# Substitutions in an antibody Fv directed at prefoldin subunit alpha

The target is prefoldin subunit alpha from *Parvarchaeum acidophilus*. The site is almost entirely helical and combines segments near both ends of the sequence, with hydrophobic side chains interspersed among charged and polar ones.

Target sequence: MEIDEEKLSNQLMEIEYIRRELENYVNALNSLQATQDNIARALDGLSGLKSNNDILIPYAQDIFIKGMIKEVDTALVGIGSGIFKSFSFKELKDKLEKDFSEVSENINSIASTIQSLQERGAKLEEEANKLYESYQSSLR

Starting Fv: VH: EVQLVQSGRGLVRPGGSLRLSCAASGFTFSLYSMSWVRQGPGMGLEWVSTISKSGDKTYYVDSVKGRFTISRDNSKDTLFLHMTSLRAEDTAVYYCAKHRSVFGLINTLDSWGQGTLVTVSS VL: DIVMTQSPSTLSASVGDRVTITCRASQSILDEVAWYQQKPGKAPKLLMYKASTLHTGVPSRFSGSGSGTEFTLTISSLQTDDFATYYCQKSLGYPLTFGPGTKVEIK

Co-folded model of the target and the binder:
Amino acid sequence: MEIDEEKLSNQLMEIEYIRRELENYVNALNSLQATQDNIARALDGLSGLKSNNDILIPYAQDIFIKGMIKEVDTALVGIGSGIFKSFSFKELKDKLEKDFSEVSENINSIASTIQSLQERGAKLEEEANKLYESYQSSLR
Amino acid sequence: EVQLVQSGRGLVRPGGSLRLSCAASGFTFSLYSMSWVRQGPGMGLEWVSTISKSGDKTYYVDSVKGRFTISRDNSKDTLFLHMTSLRAEDTAVYYCAKHRSVFGLINTLDSWGQGTLVTVSS
Amino acid sequence: DIVMTQSPSTLSASVGDRVTITCRASQSILDEVAWYQQKPGKAPKLLMYKASTLHTGVPSRFSGSGSGTEFTLTISSLQTDDFATYYCQKSLGYPLTFGPGTKVEIK
């Protein structure tokens, strides 16, 4: 009676812990998927960049200024710590493809962890349901 | 931000049918159980139904078993309640609600839709 | 099935009052009780879960206690925003059972 109640309470606490971890990993997965989508868009857009194309330059919140692409042979790319390096478009494509692959590997790792936590949680839930049913029956 | 946006009001005659919908956003819908809770005029809250995250388990209050069907479409982040053989006592505001836990034994409802008024009268 | 009851059914109070609402379960539900606030014409809002854990964004004047079969919700200093109906709920297992509600009114 008291032992079953304590065991059920402990299992419910572990289930709550797994819930918090799952939520954290799902949020991380969503963030990485957004990053991957941004890289995919950048890769897709590279072939469409042309000299003298009209563009919209973000000036402020919800405000754009018209501009024009002057040259399409290099881009300035942030390499960390506020430092920028000039890349040819070929070098930029190679960098973006590498970044996409690394993000994909991280996505797969986090997805695997999420699956493991879901399986562990489902097992605990099954055990807790059995204890709960036994506990309810003993109170009659 | 979690949001649950429900379909508009329904007016039905006794014996009729109605399908309620609830569109979810701001969370990973497929990880959470979802519930319908109703409130009759001047009445308290009454749980109606729950569906598990995958949709493989469903639960109903006895008064609606065989008449109501809960379902979900995880590809469209949408919850449904299909109601048939409606009776006057089914008149209520129907709320969809998100479970706080991704597991089914702890059934706290941490986000609620705006409610859909269902009126069953001749 | 487990029955949830609440007392009082209606409570008249003034701004600044300390208000206590009691919820009882017919059998032990451990500490798995949730509390909801509902204002007329609005959806319920989660206040607390696991008897005493405040939900995100809920003011600290709300507190909860209890385990087993008896639970309390306390508002330490009632504000105008707190006039509402309060429901407890058994959150452990099925069915999801609500108490009948406690209406807190202006005195």

Numbering is sequential along each chain and follows no antibody scheme. Binder residues are marked heavy or light, and unmarked residues belong to the target. The structures and binding effects described here, however plausible, are computed rather than measured.

In the starting model, CDR-H3 sets heavy F103 against I15, I18, G121 and E125, and heavy L105 against L12, A128 and Y132. The light chain covers the adjoining surface around E5, L8 and Y135. Each candidate derives from the incumbent, the best design so far, and is compared with it.

## Light K90S

Light K90S, in CDR-L3, leaves predicted affinity essentially unchanged. The lysine only grazes Y132, and the serine has no persistent contact, so the long, charged side chain appears to contribute little. A hydrogen bond forms between light Q27 and Q136 without evident net benefit. The starting design remains the incumbent.

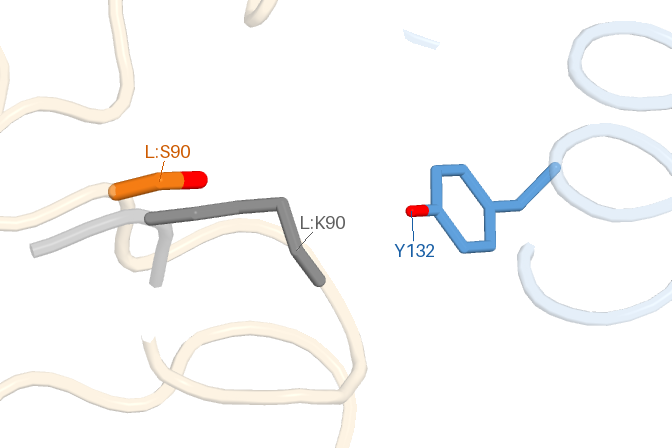
Light K90S beside Y132, with the old side chain in gray, the new one in orange and the target residue in blue. These views use one predicted model apiece and draw its polar contacts as dashes; only those that persist from model to model count as bonds in the text.

## Heavy F103L/light G93A

Predicted affinity is lower for heavy F103L/light G93A. In the incumbent, the phenylalanine bridges both helical segments, while the CDR-L3 glycine lies at the edge of Y132. The candidate cannot be placed reliably on the target, so its contacts are unknown. Leucine may cover less surface than the ring, or alanine may strain a loop suited to glycine. Neither substitution is kept.

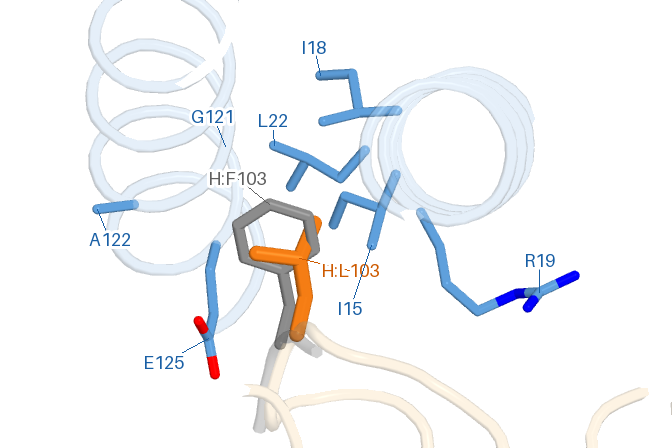
Heavy F103L with surrounding target residues, including I15, I18, G121 and E125.

## Heavy L105I

Heavy L105I, in CDR-H3, gives higher predicted affinity. Isoleucine preserves the leucine's packing against L12, A128 and Y132 and also reaches N129. The backbone hydrogen bond from this position to E125 disappears, as does the packing of heavy V102 against R19. Because the two side chains are isomers, the gain probably reflects shape, with branching nearer the backbone fitting this helical surface better. This candidate becomes the incumbent.

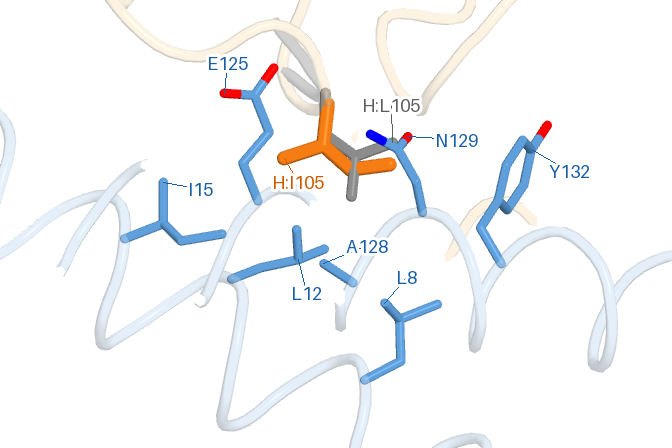
Heavy L105I among L12, E125, A128, N129 and Y132.

## Light L92I

With light L92I, in CDR-L3, predicted affinity is higher. Leucine contacts L12 and Y132 and makes a backbone hydrogen bond to the latter, whereas isoleucine retains only the packing against Y132. Heavy F103 also loses a contact with R19.

The compensation appears to come from CDR-L1, where light Q27 and the backbone of light S28 hydrogen-bond to Q136, and light S28 rests against Y135. A substitution may thus help by letting a neighboring loop settle. Light L92I is carried forward.

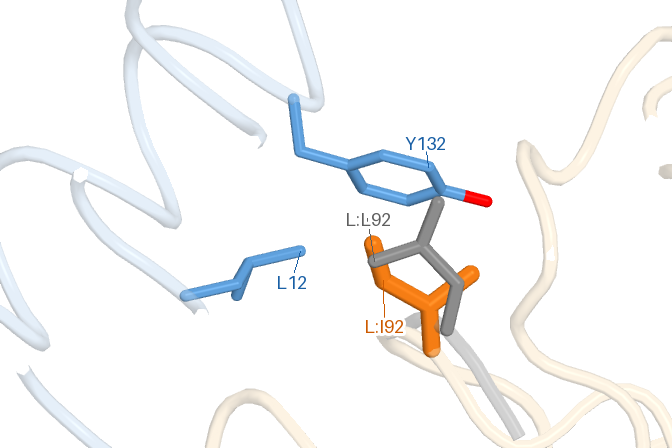
Light L92I beside L12 and Y132.

## Heavy V102E

The CDR-H3 substitution heavy V102E has higher predicted affinity than the incumbent. Valine is only marginally in contact with R19 and L22, and glutamate just as marginally with L22 and Q118, so direct contacts do not explain the gain. Nearby, heavy S101 and heavy F103 come to lie against R19, while heavy I106 leaves L12 and light Q27 loses its bond to Q136. An acidic residue may favorably offset the positive charge around R19 and heavy R100. The glutamate is retained.

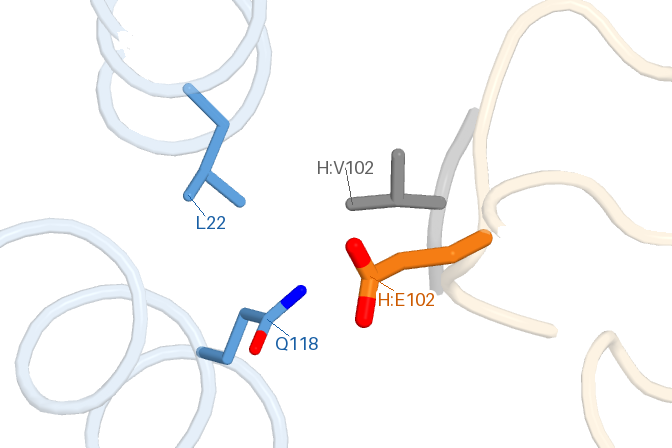
Heavy V102E near L22 and Q118.

## Heavy L31Y/R100S

Combining heavy L31Y/R100S yields higher predicted affinity. In CDR-H1, the larger tyrosine keeps the leucine's contact with V26 and extends to I114. In CDR-H3, the arginine forms a salt bridge with E16 but also presses against the like-charged R19, which serine merely brushes. Framework residue light Y49 now hydrogen-bonds to E16 and R19, and heavy E102 to Q118, although heavy F103 parts from R19.

Added aromatic packing and relief of charge repulsion are both plausible causes, and the pair does not separate them. Both substitutions enter the incumbent.

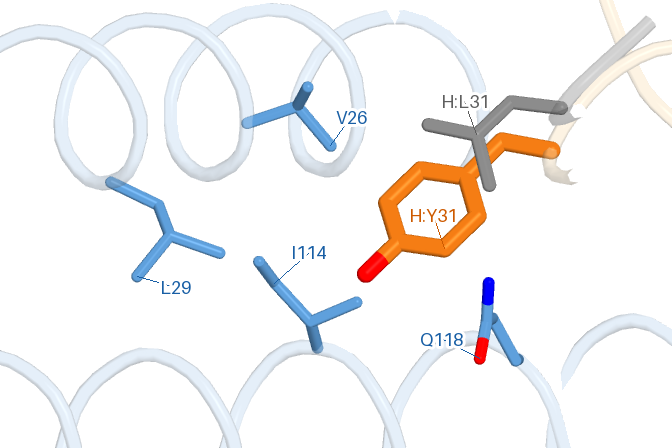
Heavy L31Y with V26, L29, I114 and Q118.

## Light K90Q/G93M

Predicted affinity is far lower with light K90Q/G93M. Both original CDR-L3 residues have only glancing contact with Y132, and no dependable bound arrangement emerges for the candidate. Since serine is tolerated at light position 90, suspicion falls on the bulky replacement for glycine, though an effect of glutamine cannot be excluded. The incumbent stands.

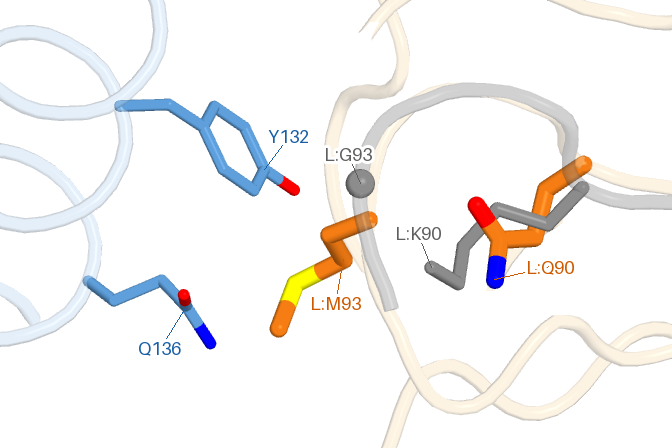
Light K90Q/G93M near Y132 and Q136.

## Heavy F103I/light Q27R

The candidate heavy F103I/light Q27R shows much lower predicted affinity. Phenylalanine spans I15, I18, L22, G121 and E125, of which isoleucine holds only I15 and E125. Heavy Y31 also loses I114, and heavy I106 loses I15. In CDR-L1, arginine exchanges the glutamine's hydrogen bonding with Q136, present again in this incumbent, for packing against Y135 and L139 and a bond to S138.

Thinner hydrophobic packing is a likely cause, but the light-chain change may contribute. The pair is discarded.

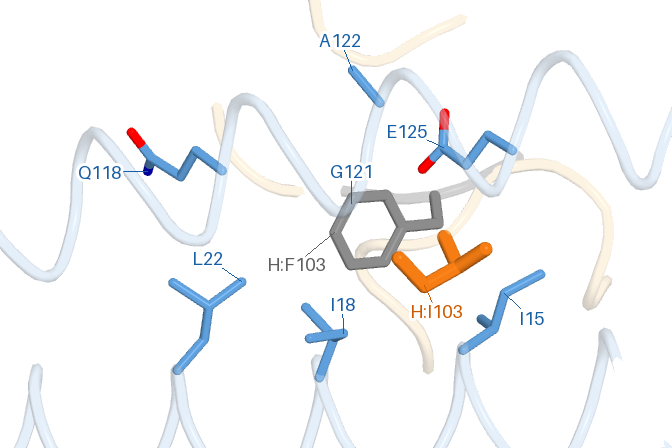
Heavy F103I facing I15, I18, L22, G121 and E125.

## Heavy I106L

Heavy I106L makes no appreciable difference to predicted affinity. Either isomer rests against I15, suggesting that this CDR-H3 position is less sensitive to branching than heavy position 105. Light Y49 loses its hydrogen bond to E16 at little apparent cost. The incumbent keeps isoleucine.

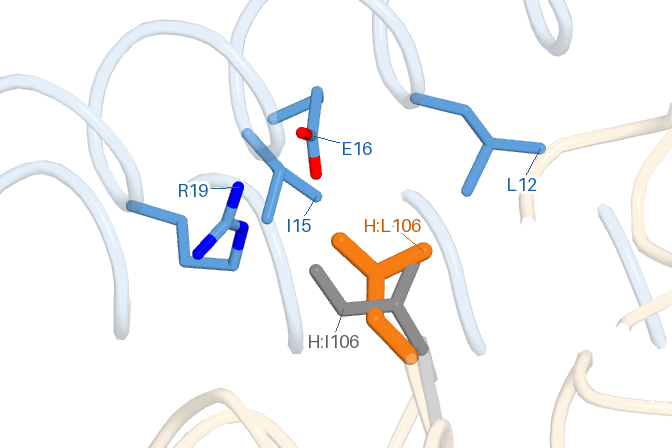
Heavy I106L with L12, I15, E16 and R19.

## Heavy Y31A/I105D

For heavy Y31A/I105D, predicted affinity is far lower. The candidate's placement is too uncertain to assign contacts. Alanine removes the ring that meets V26 and I114, and aspartate replaces an isoleucine nestled among L12, E125, A128, N129 and Y132. Burying a carboxylate there, beside the acidic E125, would be expected to be costly, but each substitution's share is unknown. Neither is adopted.

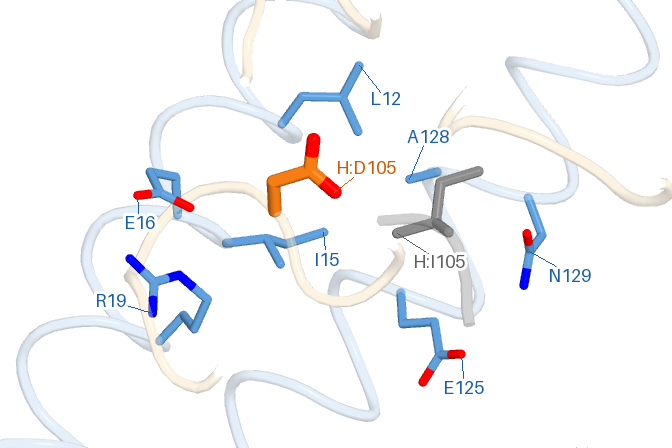
Heavy I105D laid onto the earlier design's pose, near L12, E125, A128 and N129.

## Light Y49H

Predicted affinity stays about level with the framework substitution light Y49H. Tyrosine hydrogen-bonds to E16, R19 and R20, while the shorter histidine bonds only to E16. Light S28 also loses its backbone bond to Q136. New packing of heavy I106 against R19 and light K50 against E16 may balance these losses. The incumbent is unchanged.

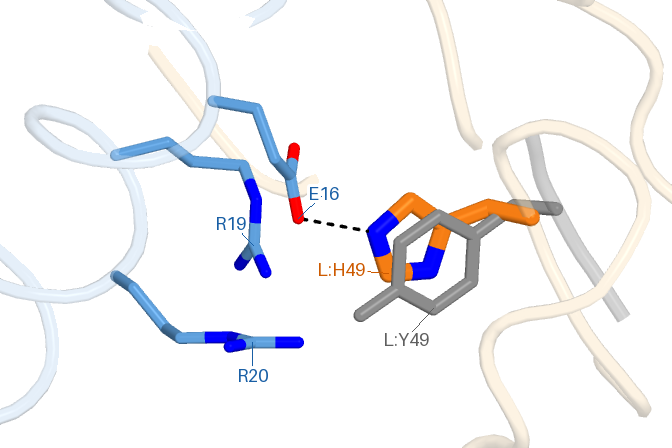
Light Y49H opposite E16, R19 and R20.

## Heavy E102T

Heavy E102T results in much lower predicted affinity. Glutamate lies along Q118 and hydrogen-bonds to it, whereas threonine only skims L22. Heavy F103 gains A122, but heavy I105 loses Y132. Threonine is short and branched like the earlier valine, and both compare unfavorably with glutamate, which suggests that reach, negative charge or both matter here. Glutamate stays.

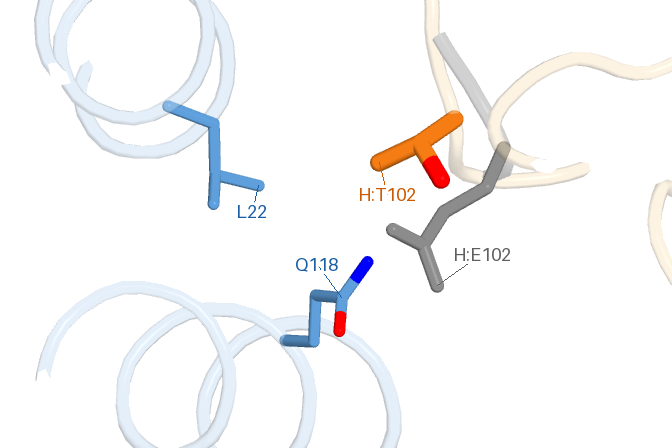
Heavy E102T beside L22 and Q118.

## Heavy F103Y/light G93M

With heavy F103Y/light G93M, predicted affinity is lower. Tyrosine keeps I15, G121 and E125 but gives up I18 and L22, perhaps because its hydroxyl suits that nonpolar patch poorly. Methionine packs against N129 and Y132, where glycine makes almost no contact. Meanwhile heavy I105 loses N129, and the hydrogen bonds from heavy E102 to Q118 and light Y49 to E16 disappear. Either substitution could be disturbing the interface, and the candidate is set aside.

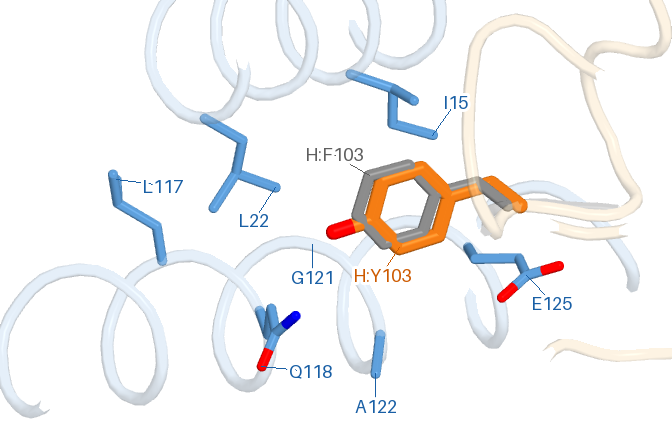
Heavy F103Y among I15, L22, Q118, G121 and E125.

## Light T53S/I92Y

Light T53S/I92Y has lower predicted affinity than the incumbent. The CDR-L2 threonine scarcely reaches R20, and serine has no stable partner. Tyrosine keeps the isoleucine's contact with Y132 and adds L12, while heavy I105 loses L12 and A128 and heavy Y31 loses I114. A backbone bond from heavy I105 to E125 and packing of light Y49 and light K50 against E16 evidently do not compensate. The ring may compete with CDR-H3 for space, although its effect is not isolated. Neither substitution is retained.

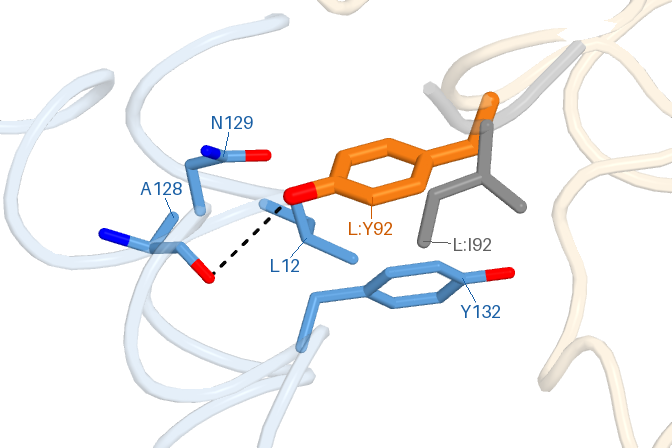
Light I92Y with L12, A128, N129 and Y132.

## The resulting design and what the target favors

The best design carries heavy L31Y/R100S/V102E/L105I and light L92I. Its predicted affinity is far higher than that of the starting Fv, and its interface is modelled with confidence.

Final Fv: VH: EVQLVQSGRGLVRPGGSLRLSCAASGFTFSYYSMSWVRQGPGMGLEWVSTISKSGDKTYYVDSVKGRFTISRDNSKDTLFLHMTSLRAEDTAVYYCAKHSSEFGIINTLDSWGQGTLVTVSS VL: DIVMTQSPSTLSASVGDRVTITCRASQSILDEVAWYQQKPGKAPKLLMYKASTLHTGVPSRFSGSGSGTEFTLTISSLQTDDFATYYCQKSIGYPLTFGPGTKVEIK

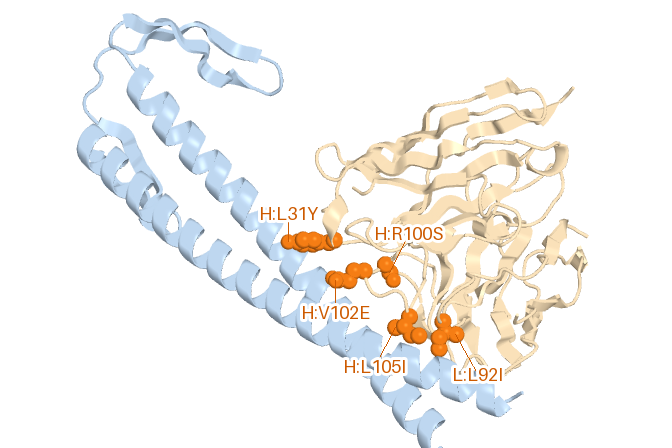
The final complex, with the target in pale blue, the binder in pale orange and the side chains that differ from the start as orange spheres.

The predictions favor a hydrophobic CDR-H3 core with well-matched shapes: phenylalanine at heavy 103 over I15, I18 and L22, and isoleucine at heavy 105 between L12 and Y132. Heavy 106 accepts isoleucine or leucine. Beside this core, they favor glutamate at heavy 102, within reach of Q118, and the jointly tested pair of tyrosine at heavy 31 and a small, neutral serine at heavy 100. On the light chain, isoleucine at 92 is preferred against Y132, with CDR-L1 engaging Y135 and Q136. Light 49 tolerates histidine, and light 90 serine.

The predictions argue most directly against a short, branched residue at heavy 102. On the weaker evidence of paired substitutions, they also disfavor replacing heavy F103, putting an acid at heavy 105 while truncating heavy 31, enlarging light G93, and placing a bulky ring at light 92.